A binding site made of short helices and the turns between them poses an awkward chemical problem. Acidic side chains, a lysine and several glutamines need polar partners to replace the water they lose, while glycines leave backbone exposed and nonpolar patches ask to be covered. Such a site was the goal here, on a tetratricopeptide (TPR_1) repeat-containing protein from Runella slithyformis, and the binder was an antibody Fv. All structures and binding outcomes below were predicted by computation, and none was measured.

Target sequence: MNSGQYVKAIESYLKAIKFKHDFHEAYYNMGVAYANLGQYENAIKSCQNAIDIKSDYHEAYNNMGVSYANLGQKGQALQCYLKSQALGGDAYNLACWYAVEGQKTEALRWLRQALDKQQISLTHLAQDADWDGLREDAEFKALVANY

Starting design: VH: QVQLQQSDAELVKPGASVKISCKASGYTFTSYEIHWVKQKPEQGLEWIGYIDPSNGITKYNEKFKGKATLTADKSSSTAYMQLNSLTSEDSAVYFCKMGSTAYWGQGTTLTVSS VL: DIVMTQSQKFMSTSLGNRVSVTCKASQNVDSLLAWFQQKPGQSPKTLIYSASNRFSGVPDRFTGSGSGTDFTLTINNVQSEDLAEYFCQQYYGVPFTFGGGTKLEIK

In silico complex, binder last:
């Protein structure tokens, strides 16, 4: 999928919003498109608009967190991931945040939850570079071996 | 044992450029950001920026945009900081650091002298 | 930018005493606050991350506390090797700013 396709998708969502201003899915999908273009500030604004309409929209919190992380706003990313998880979203990006920050105890705590709830596969986990710093860790290996 | 080994001290003339290296060992290089920090004598610490070695993404303190360029070479597990258009204000010790809160390099002293 | 303020630039104490180094953020940084120790002529070393967690190999006489905007590094039973400068740094958001430092002297 190329950047021209994302630009056209955003144009369509903007037209949809003009006809229905409380269309939270359009705001969310526009946020996803902005993030794929690397326009993380616009992605955050779009995700926030979706959340303003649907306050329990954990997918929008999760994607807003990803955009904050790409901007280097580590604290706001964490707040978004915590909120997403608290609203019923998966715990995997929260676990990844702790792993990338080298905080093993919290990383493994949330990874266990994500694995218990089948929010991440062992195949995907094995390929995700966010965990490269922990692959040889005895506690990480012991955790993964149970699944 | 985690180690960040930085290149030797540099003495350069104003207007030149310099490239400081930071070679990582004892951990998986791509798993942590490499941060760069400036310290002038008798002064505090300034955060310059970081690079994510897994994908090459950088973030800079606005004060250092255009001054510093951060790169990483996965094959040698080495991060680099290039400083351009050097002035006496760039004379400092420069540190690399593993992630937000982990290990520090030994520092590289840069002296810009006419 | 988040301004980190260490209001005590110099502190002097005796061996065995308890000292507290303070750091104030201009806005909330949650617990994303680290403390570093820099001995004369050396690179900084990490003491505390996440406001209160000791980094590997750090003696338990070093403790961190606080959250939000007000943070404290406490050194119990001060030893001669604690002669250093102490810096806080927030890593809540870019730019990741440092406090101005607190130099600890031992009489």
């Amino acid at each position: 999928m190329n950047s021209g396709q994302y630009v056209k998708a955003i144009e369509s969502y903007l037209k949809a919003i003009k006809f229905k201003h409380d269309f939270h899915e359009a705001y969310y999908n526009m946020g996803v498109a902005y993030a794929n273009l690397g326009q993380y500030e616009n992605a955050i604004k779009s995700c926030q608009n979706a959340i303003d309409i649907k306050s329990d929209y954990h997918e929008a919190y999760n994607n807003m967190g990803v955009s904050y992380a790409n901007l280097g706003q580590k604290g706001q990313a964490l707040q978004c991931y915590l909120k997403s998880q608290a609203l019923g979203g998966d715990a995997y990006n929260l676990a990844c945040w702790y792993a990338v920050e080298g905080q093993k105890t919290e990383a493994l705590r949330w990874l266990r939850q994500a694995l218990d709830k089948q929010q991440i596969s062992l195949t995907h986990l094995a390929q995700d570079a966010d965990w490269d710093g922990l692959r040889e860790d005895a506690e990480f290996k012991a955790l993964v071996a149970n699944y | 044992q985690v180690q960040l080994q930085q290149s030797d001290a540099e003495l350069v003339k104003p207007g030149a450029s310099v490239k400081i290296s930071c070679k990582a060992s004892g951990y998986t290089f791509t798993s942590y950001e490499i941060h760069w920090v400036k310290q002038k004598p008798e002064q505090g610490l300034e955060w310059i920026g970081y690079i994510d070695p897994s994908n090459g993404i950088t973030k800079y303190n606005e004060k250092f945009k255009g001054k510093a360029t951060l790169t990483a070479d996965k094959s040698s597990s080495t991060a680099y900081m290039q400083l351009n258009s050097l002035t006496s204000e760039d004379s400092a010790v420069y540190f690399c650091k593993m992630g937000s809160t982990a290990y520090w390099g030994q520092g590289t002293t840069l002296t810009v002298s006419s | 930018d988040i301004v980190m303020t260490q209001s005590q630039k110099f502190m002097s104490t005796s061996l065995g005493n308890r000292v507290s180094v303070t750091c104030k953020a201009s806005q909330n940084v949650d617990s994303l606050l680290a403390w570093f120790q820099q001995k004369p002529g050396q690179s900084p070393k990490t003491l505390i991350y996440s406001a209160s967690n000791r980094f590997s190999g750090v003696p338990d006489r070093f403790t961190g506390s606080g959250s939000g905007t007000d943070f404290t590094l406490t050194i119990n039973n001060v030893q001669s090797e604690d002669l250093a400068e102490y810096f806080c740094q927030q890593y809540y958001g870019v730019p990741f700013t440092f406090g101005g430092g607190t130099k600890l002297e031992i009489k």

Binder residues are marked HC (heavy chain) or LC (light chain), and unmarked residues belong to the target. Numbering runs sequentially along each chain and follows no antibody scheme.

## Variant 1: HC 28 and LC 53

This variant had glycine in place of HC Thr28, a CDR-H1 residue that rested on the target's Asp132, and lysine in place of LC Asn53, which made no lasting contact from CDR-L2. Modeling suggested that the binder gained affinity over the starting design, and both substitutions were kept.

HC Gly28 only grazed Asp132 and Gly133, but nearby HC Ser31 gained hydrogen bonds to the backbone of Ala129 and Asp132, and HC Tyr32 met Val100. LC Lys53 hydrogen-bonded to Gln103. A closer fit of CDR-H1 or the lysine's longer reach could have been responsible.

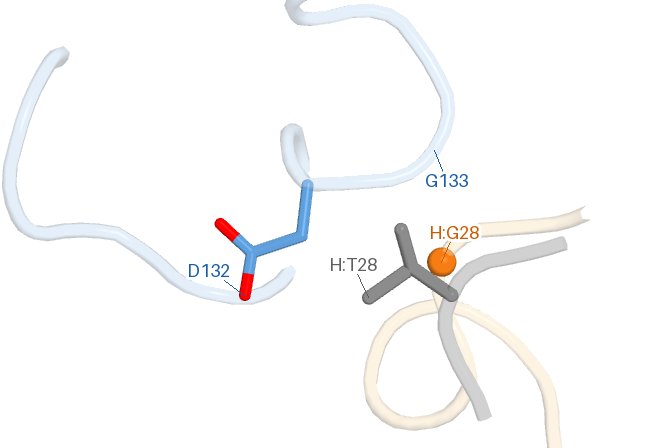
Glycine in place of HC Thr28 near Asp132 and Gly133, with the old side chain gray, the new residue orange and the target's residues blue. Dashes in these pictures mark polar contacts in a single prediction; only those that persist from model to model count as bonds in the text.

## Variant 2: HC 52 and HC 59

Arginine went in place of HC Asp52, which had no stable partner, and threonine in place of HC Lys59, which hydrogen-bonded to the Asn70 backbone and lay against Leu71. The predicted effect of this CDR-H2 pair, judged against the best design so far, was an improvement, and both were carried forward.

HC Arg52 formed a salt bridge with Asp130. HC Thr59 skimmed the target, and LC Val94 lost its backbone hydrogen bond to Gly72. Trading a negative charge for a positive one near an acidic patch plausibly outweighed these losses, although neither substitution was tested alone.

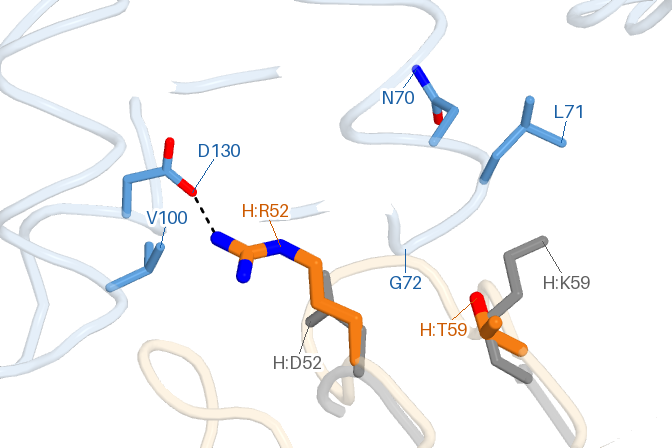
Arginine in place of HC Asp52 and threonine in place of HC Lys59, with Asn70, Leu71, Gly72, Val100 and Asp130.

## Variant 3: LC 91 and LC 92

In CDR-L3, glutamine stood in place of LC Tyr91, which brushed Lys74 and Glu101, and threonine in place of LC Tyr92. The latter tyrosine made backbone hydrogen bonds with Lys74 and Gly75, covered Gly75 and Gln76, and hydrogen-bonded to Gln79. The modeled complex suggested looser binding than for the best design so far, so the pair was dropped.

LC Gln91 still brushed Lys74, and LC Val94 regained its bond to Gly72, but LC Thr92 kept only its backbone bonds. Threonine probably could neither cover the helix as a flat ring does nor reach Gln79.

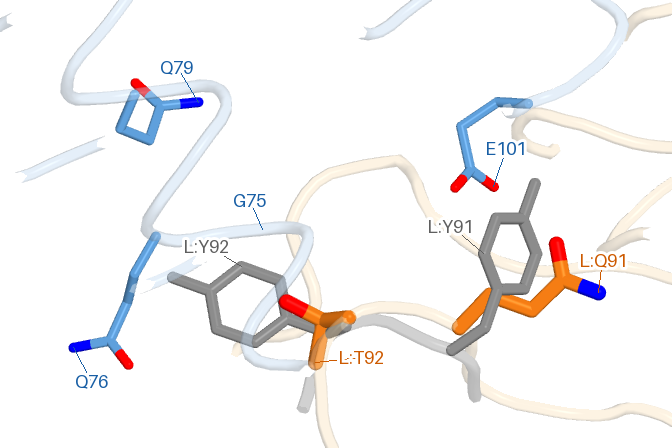
Glutamine in place of LC Tyr91 and threonine in place of LC Tyr92, with Gly75, Gln76, Gln79 and Glu101.

## Variant 4: HC 31 and LC 92

Histidine was put in place of HC Ser31, which by then touched Asp132 and hydrogen-bonded to the Gly133 backbone, and asparagine in place of LC Tyr92, the ring over Gly75 and Gln76. The prediction was a loss of affinity, and the best design so far stood.

HC His31 bonded to the Asp132 backbone and pressed against Asp132 and Gly133, while LC Asn92 again retained only backbone bonds. The HC Arg52 salt bridge and the bond from LC Asp30 to Gln79 disappeared. The missing ring was a likely cause, though the histidine may have contributed.

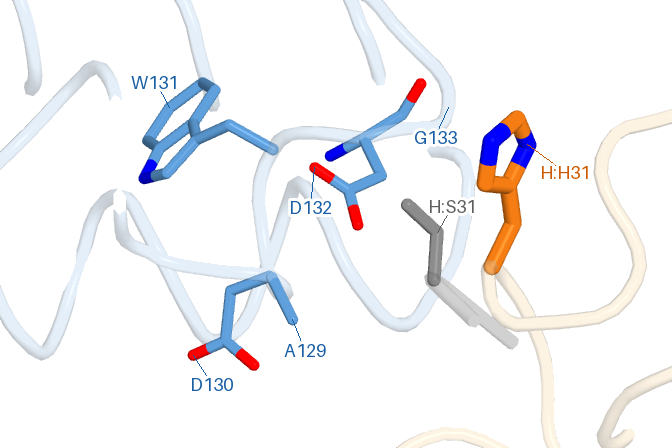
Histidine in place of HC Ser31, beside the target stretch from Ala129 to Gly133.

## Variant 5: LC 32 and LC 50

This variant carried lysine in place of LC Leu32, which sat against Trp97 from CDR-L1, and leucine in place of LC Ser50, which hydrogen-bonded to Gln103 from CDR-L2. The pair was predicted to weaken the interaction greatly and was discarded.

No reliable pose emerged, so new contacts could not be assigned. Both substitutions reversed the local chemistry, putting a charge beside an indole ring and Lys74, and a hydrocarbon where a hydroxyl had served. Either could have been costly.

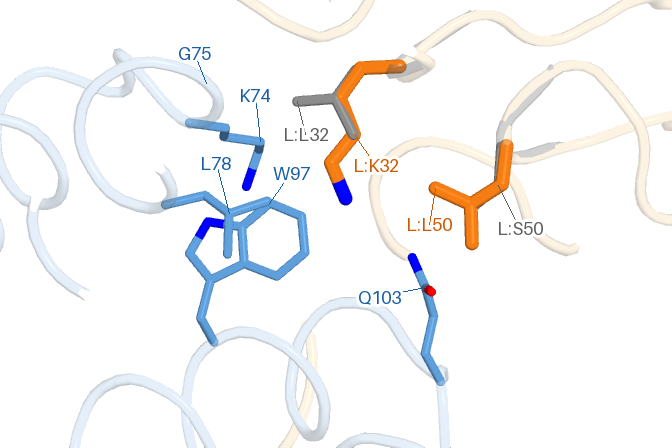
Lysine in place of LC Leu32 and leucine in place of LC Ser50, laid onto the earlier design's pose near Lys74, Trp97 and Gln103.

## Variant 6: LC 30 and LC 32

Asparagine went in place of LC Asp30, a hydrogen-bond partner of Gln79, and isoleucine in place of LC Leu32, beside Trp97. By the model, this variant might well bind less tightly than the best design so far, and it was not kept.

LC Ile32 still met Trp97, but LC Asn30 made only glancing contact with Gln79. A neutral amide is a weaker acceptor than a carboxylate, which may explain the result, although isoleucine's different branching may also have fitted less well.

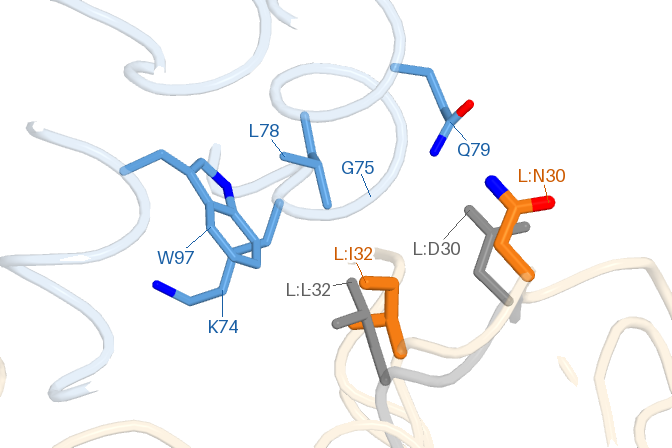
Asparagine in place of LC Asp30 and isoleucine in place of LC Leu32, with Lys74, Gly75, Leu78, Gln79 and Trp97.

## Variant 7: HC 31 and LC 49

Glycine was tried in place of HC Ser31, which contacted Asp132 and Gly133, with histidine in place of LC Tyr49, a framework residue lying against Gln103. Modeling suggested a gain in affinity, and this became the best design so far.

HC Gly31 lightly touched Val100, Ala129, Asp130, Asp132 and Gly133, and LC His49 stayed against Gln103. The HC Arg52 salt bridge was lost, so it was apparently dispensable. The contacts did not explain the gain, though a glycine may have let the loop settle more comfortably.

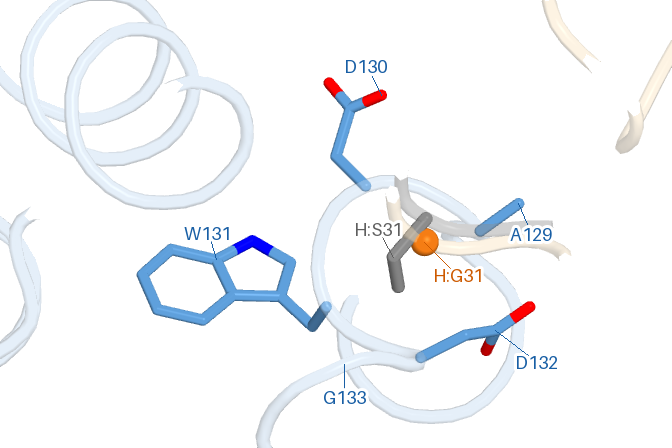
Glycine in place of HC Ser31, next to target residues Ala129 through Gly133.

## Variant 8: HC 30 and LC 32

Methionine stood in place of HC Thr30, which now hydrogen-bonded to Asp132, and asparagine in place of LC Leu32, the neighbor of Trp97. The computed effect, relative to the best design so far, was a large reduction in binding, and neither substitution was retained.

The model found no dependable pose. Methionine has no hydroxyl to offer a carboxylate, and asparagine is a poor match for an indole face, so both positions may have suffered.

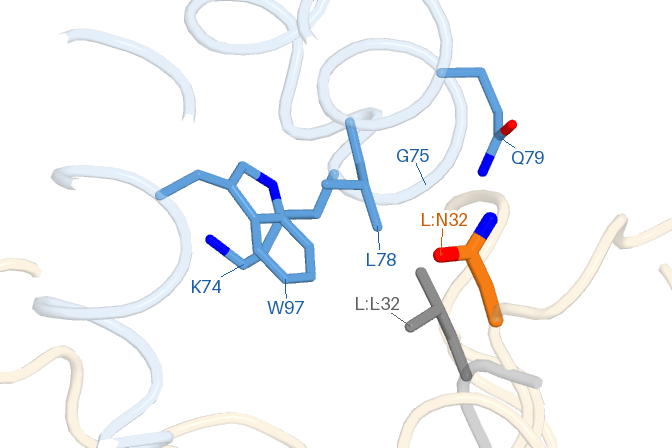
Asparagine in place of LC Leu32, with Lys74, Gly75, Leu78, Gln79 and Trp97.

## Variant 9: HC 100 and LC 94

Tyrosine went in place of HC Ser100, which hydrogen-bonded to Glu101 from CDR-H3, and serine in place of LC Val94, which rested on Gly72. The modeled complex pointed to much looser binding, leaving the best design so far unchanged.

HC Tyr100 lay against Lys74 and Glu101 but lacked the hydrogen bond. LC Ser94 stayed on Gly72 and added backbone-mediated bonds with Gly72 and Gln73. A bulky ring may have crowded the charged pair and deprived Glu101 of a partner, though losing valine's nonpolar surface could also have mattered.

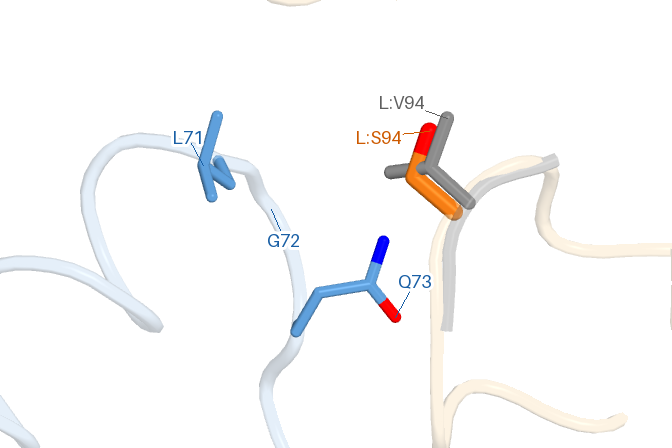
Serine in place of LC Val94, beside Leu71, Gly72 and Gln73.

## Variant 10: HC 28 and LC 53

Threonine returned in place of HC Gly28, which grazed Asp132 and Gly133, and threonine also went in place of LC Lys53, by now only loosely touching Gln103 and Glu106. Predicted affinity was about equal to that of the best design so far, which was retained.

HC Thr28 rested on Asp132 again, LC Thr53 found no regular partner, and HC Tyr32 lost contact with Val100. Both positions seemed tolerant in this background, which cautions against crediting either too firmly for the gain in variant 1.

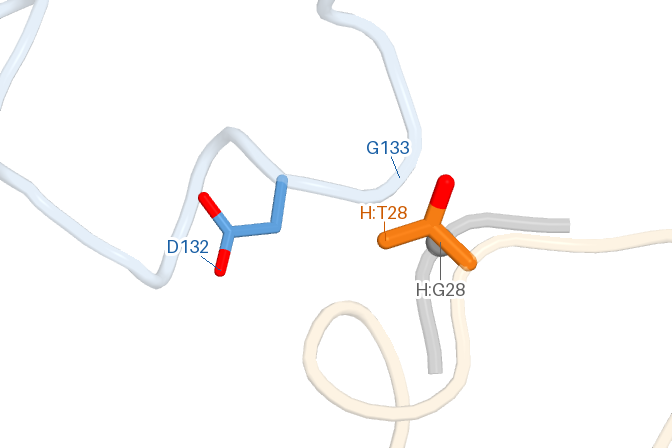
Threonine in place of HC Gly28, near Asp132 and Gly133.

## Variant 11: HC 31 and LC 32

This variant had histidine in place of HC Gly31, which lightly touched Val100 and the turn around Asp132, and methionine in place of LC Leu32, against Trp97. The pair was expected to weaken the interaction sharply and was set aside.

HC His31 hydrogen-bonded to the backbone of Ala99, Asp130 and Gly133, and LC Met32 reached Lys74 and Gly75 as well as Trp97. However, HC Tyr32 came off Val100 and Gly133, and LC His49 left Gln103. The new side chains may have won their contacts by displacing more useful ones.

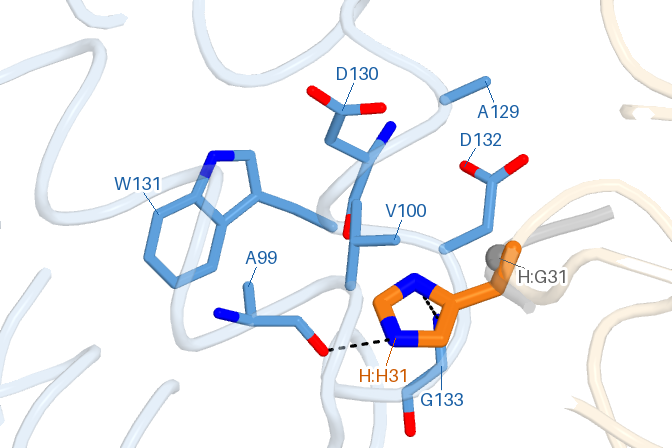
Histidine in place of HC Gly31, with Ala99, Val100 and target residues Ala129 through Gly133.

## Variant 12: HC 101 and LC 96

Tyrosine was introduced in place of HC Thr101, which brushed the target's Glu101, and in place of LC Phe96, which lay against Lys74. The model indicated that this variant might well bind about as tightly as the best design so far, and it was not adopted.

HC Tyr101 leaned on Glu101 and bonded to its backbone. LC Tyr96 kept the Lys74 contact and bonded to the Gly72 backbone, and further contacts appeared elsewhere. The new hydrogen bonds perhaps only repaid the cost of stripping water from the groups involved.

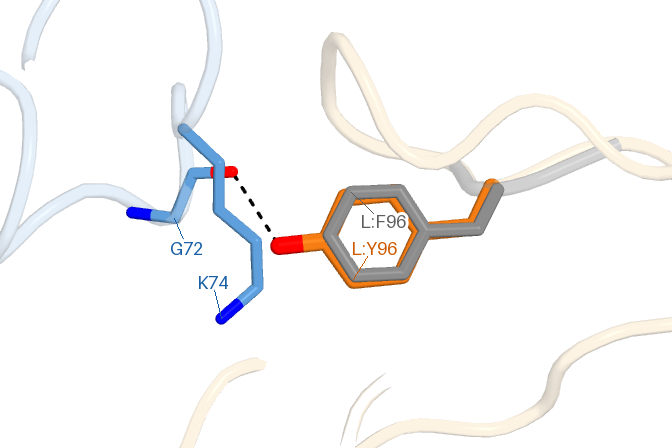
Tyrosine in place of LC Phe96, with Gly72 and Lys74.

## Variant 13: HC 32 and LC 32

Leucine went in place of HC Tyr32, which covered Val100 and Gly133, and serine in place of LC Leu32, the partner of Trp97. Modeling suggested that the binder lost a great deal of affinity, and the variant was dropped.

The pose shifted. HC Leu32 only skimmed Val100, Glu101 and Gly102, and LC Ser32 bonded to the Gly75 backbone instead of meeting Trp97. HC Tyr27 moved onto the target, but the hydrogen bonds of HC Ser100, LC Asp30 and LC Ser50 broke. Shrinking a supporting side chain on each chain probably unseated the Fv.

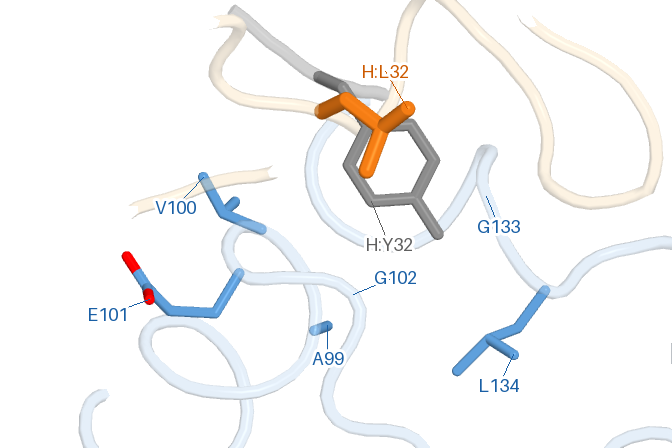
Leucine in place of HC Tyr32, with Ala99 through Gly102, Gly133 and Leu134.

## Variant 14: LC 30 and LC 96

Glycine stood in place of LC Asp30, which bonded to Gln79, and lysine in place of LC Phe96, which lay against Lys74. The predicted effect was a large reduction in binding against the best design so far, and the pair was rejected.

No trustworthy pose was obtained. Glycine removed the acceptor for Gln79, and the new lysine would presumably have faced a like charge in Lys74.

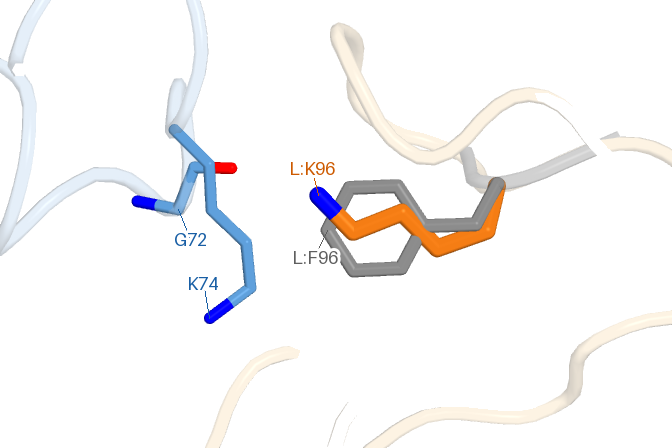
Lysine in place of LC Phe96, laid onto the earlier design's pose beside Gly72 and Lys74.

## What the predictions favor

The best design overall was variant 7, which had a confidently modeled interface and was predicted to bind far better than the start. It carried HC Gly28, Gly31, Arg52 and Thr59, with LC His49 and Lys53.

Final design: VH: QVQLQQSDAELVKPGASVKISCKASGYGFTGYEIHWVKQKPEQGLEWIGYIRPSNGITTYNEKFKGKATLTADKSSSTAYMQLNSLTSEDSAVYFCKMGSTAYWGQGTTLTVSS VL: DIVMTQSQKFMSTSLGNRVSVTCKASQNVDSLLAWFQQKPGQSPKTLIHSASKRFSGVPDRFTGSGSGTDFTLTINNVQSEDLAEYFCQQYYGVPFTFGGGTKLEIK

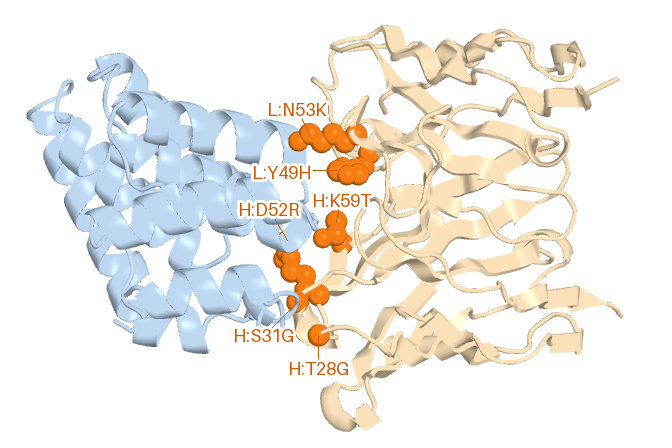
The whole final complex, with the target pale blue, the binder pale orange and the side chains that differ from the start as orange spheres.

Because substitutions came in pairs, each preference is an inference. The predictions favored a core of nonpolar and aromatic side chains: leucine at LC 32 against Trp97, tyrosine at LC 92 over Gly75 and Gln76, an aromatic ring at LC 96 against Lys74, and tyrosine at HC 32 over Val100 and Gly133. Every variant that replaced LC Leu32 or LC Tyr92 was predicted to bind more weakly.

Around that core, the favored design matched polar groups closely, with LC Asp30 at Gln79, LC Ser50 at Gln103, HC Ser100 at Glu101 and HC Thr30 at Asp132. HC Glu33, never varied, formed a salt bridge with Lys74 despite lying near Glu101. Glycine suited HC 31, and arginine suited HC 52, where it ended up bonded to the Ala69 backbone.

The predictions argued against positive charge near Lys74, polar residues facing Trp97, bulk at HC 31 or HC 100, and giving up established contacts merely to add hydrogen bonds.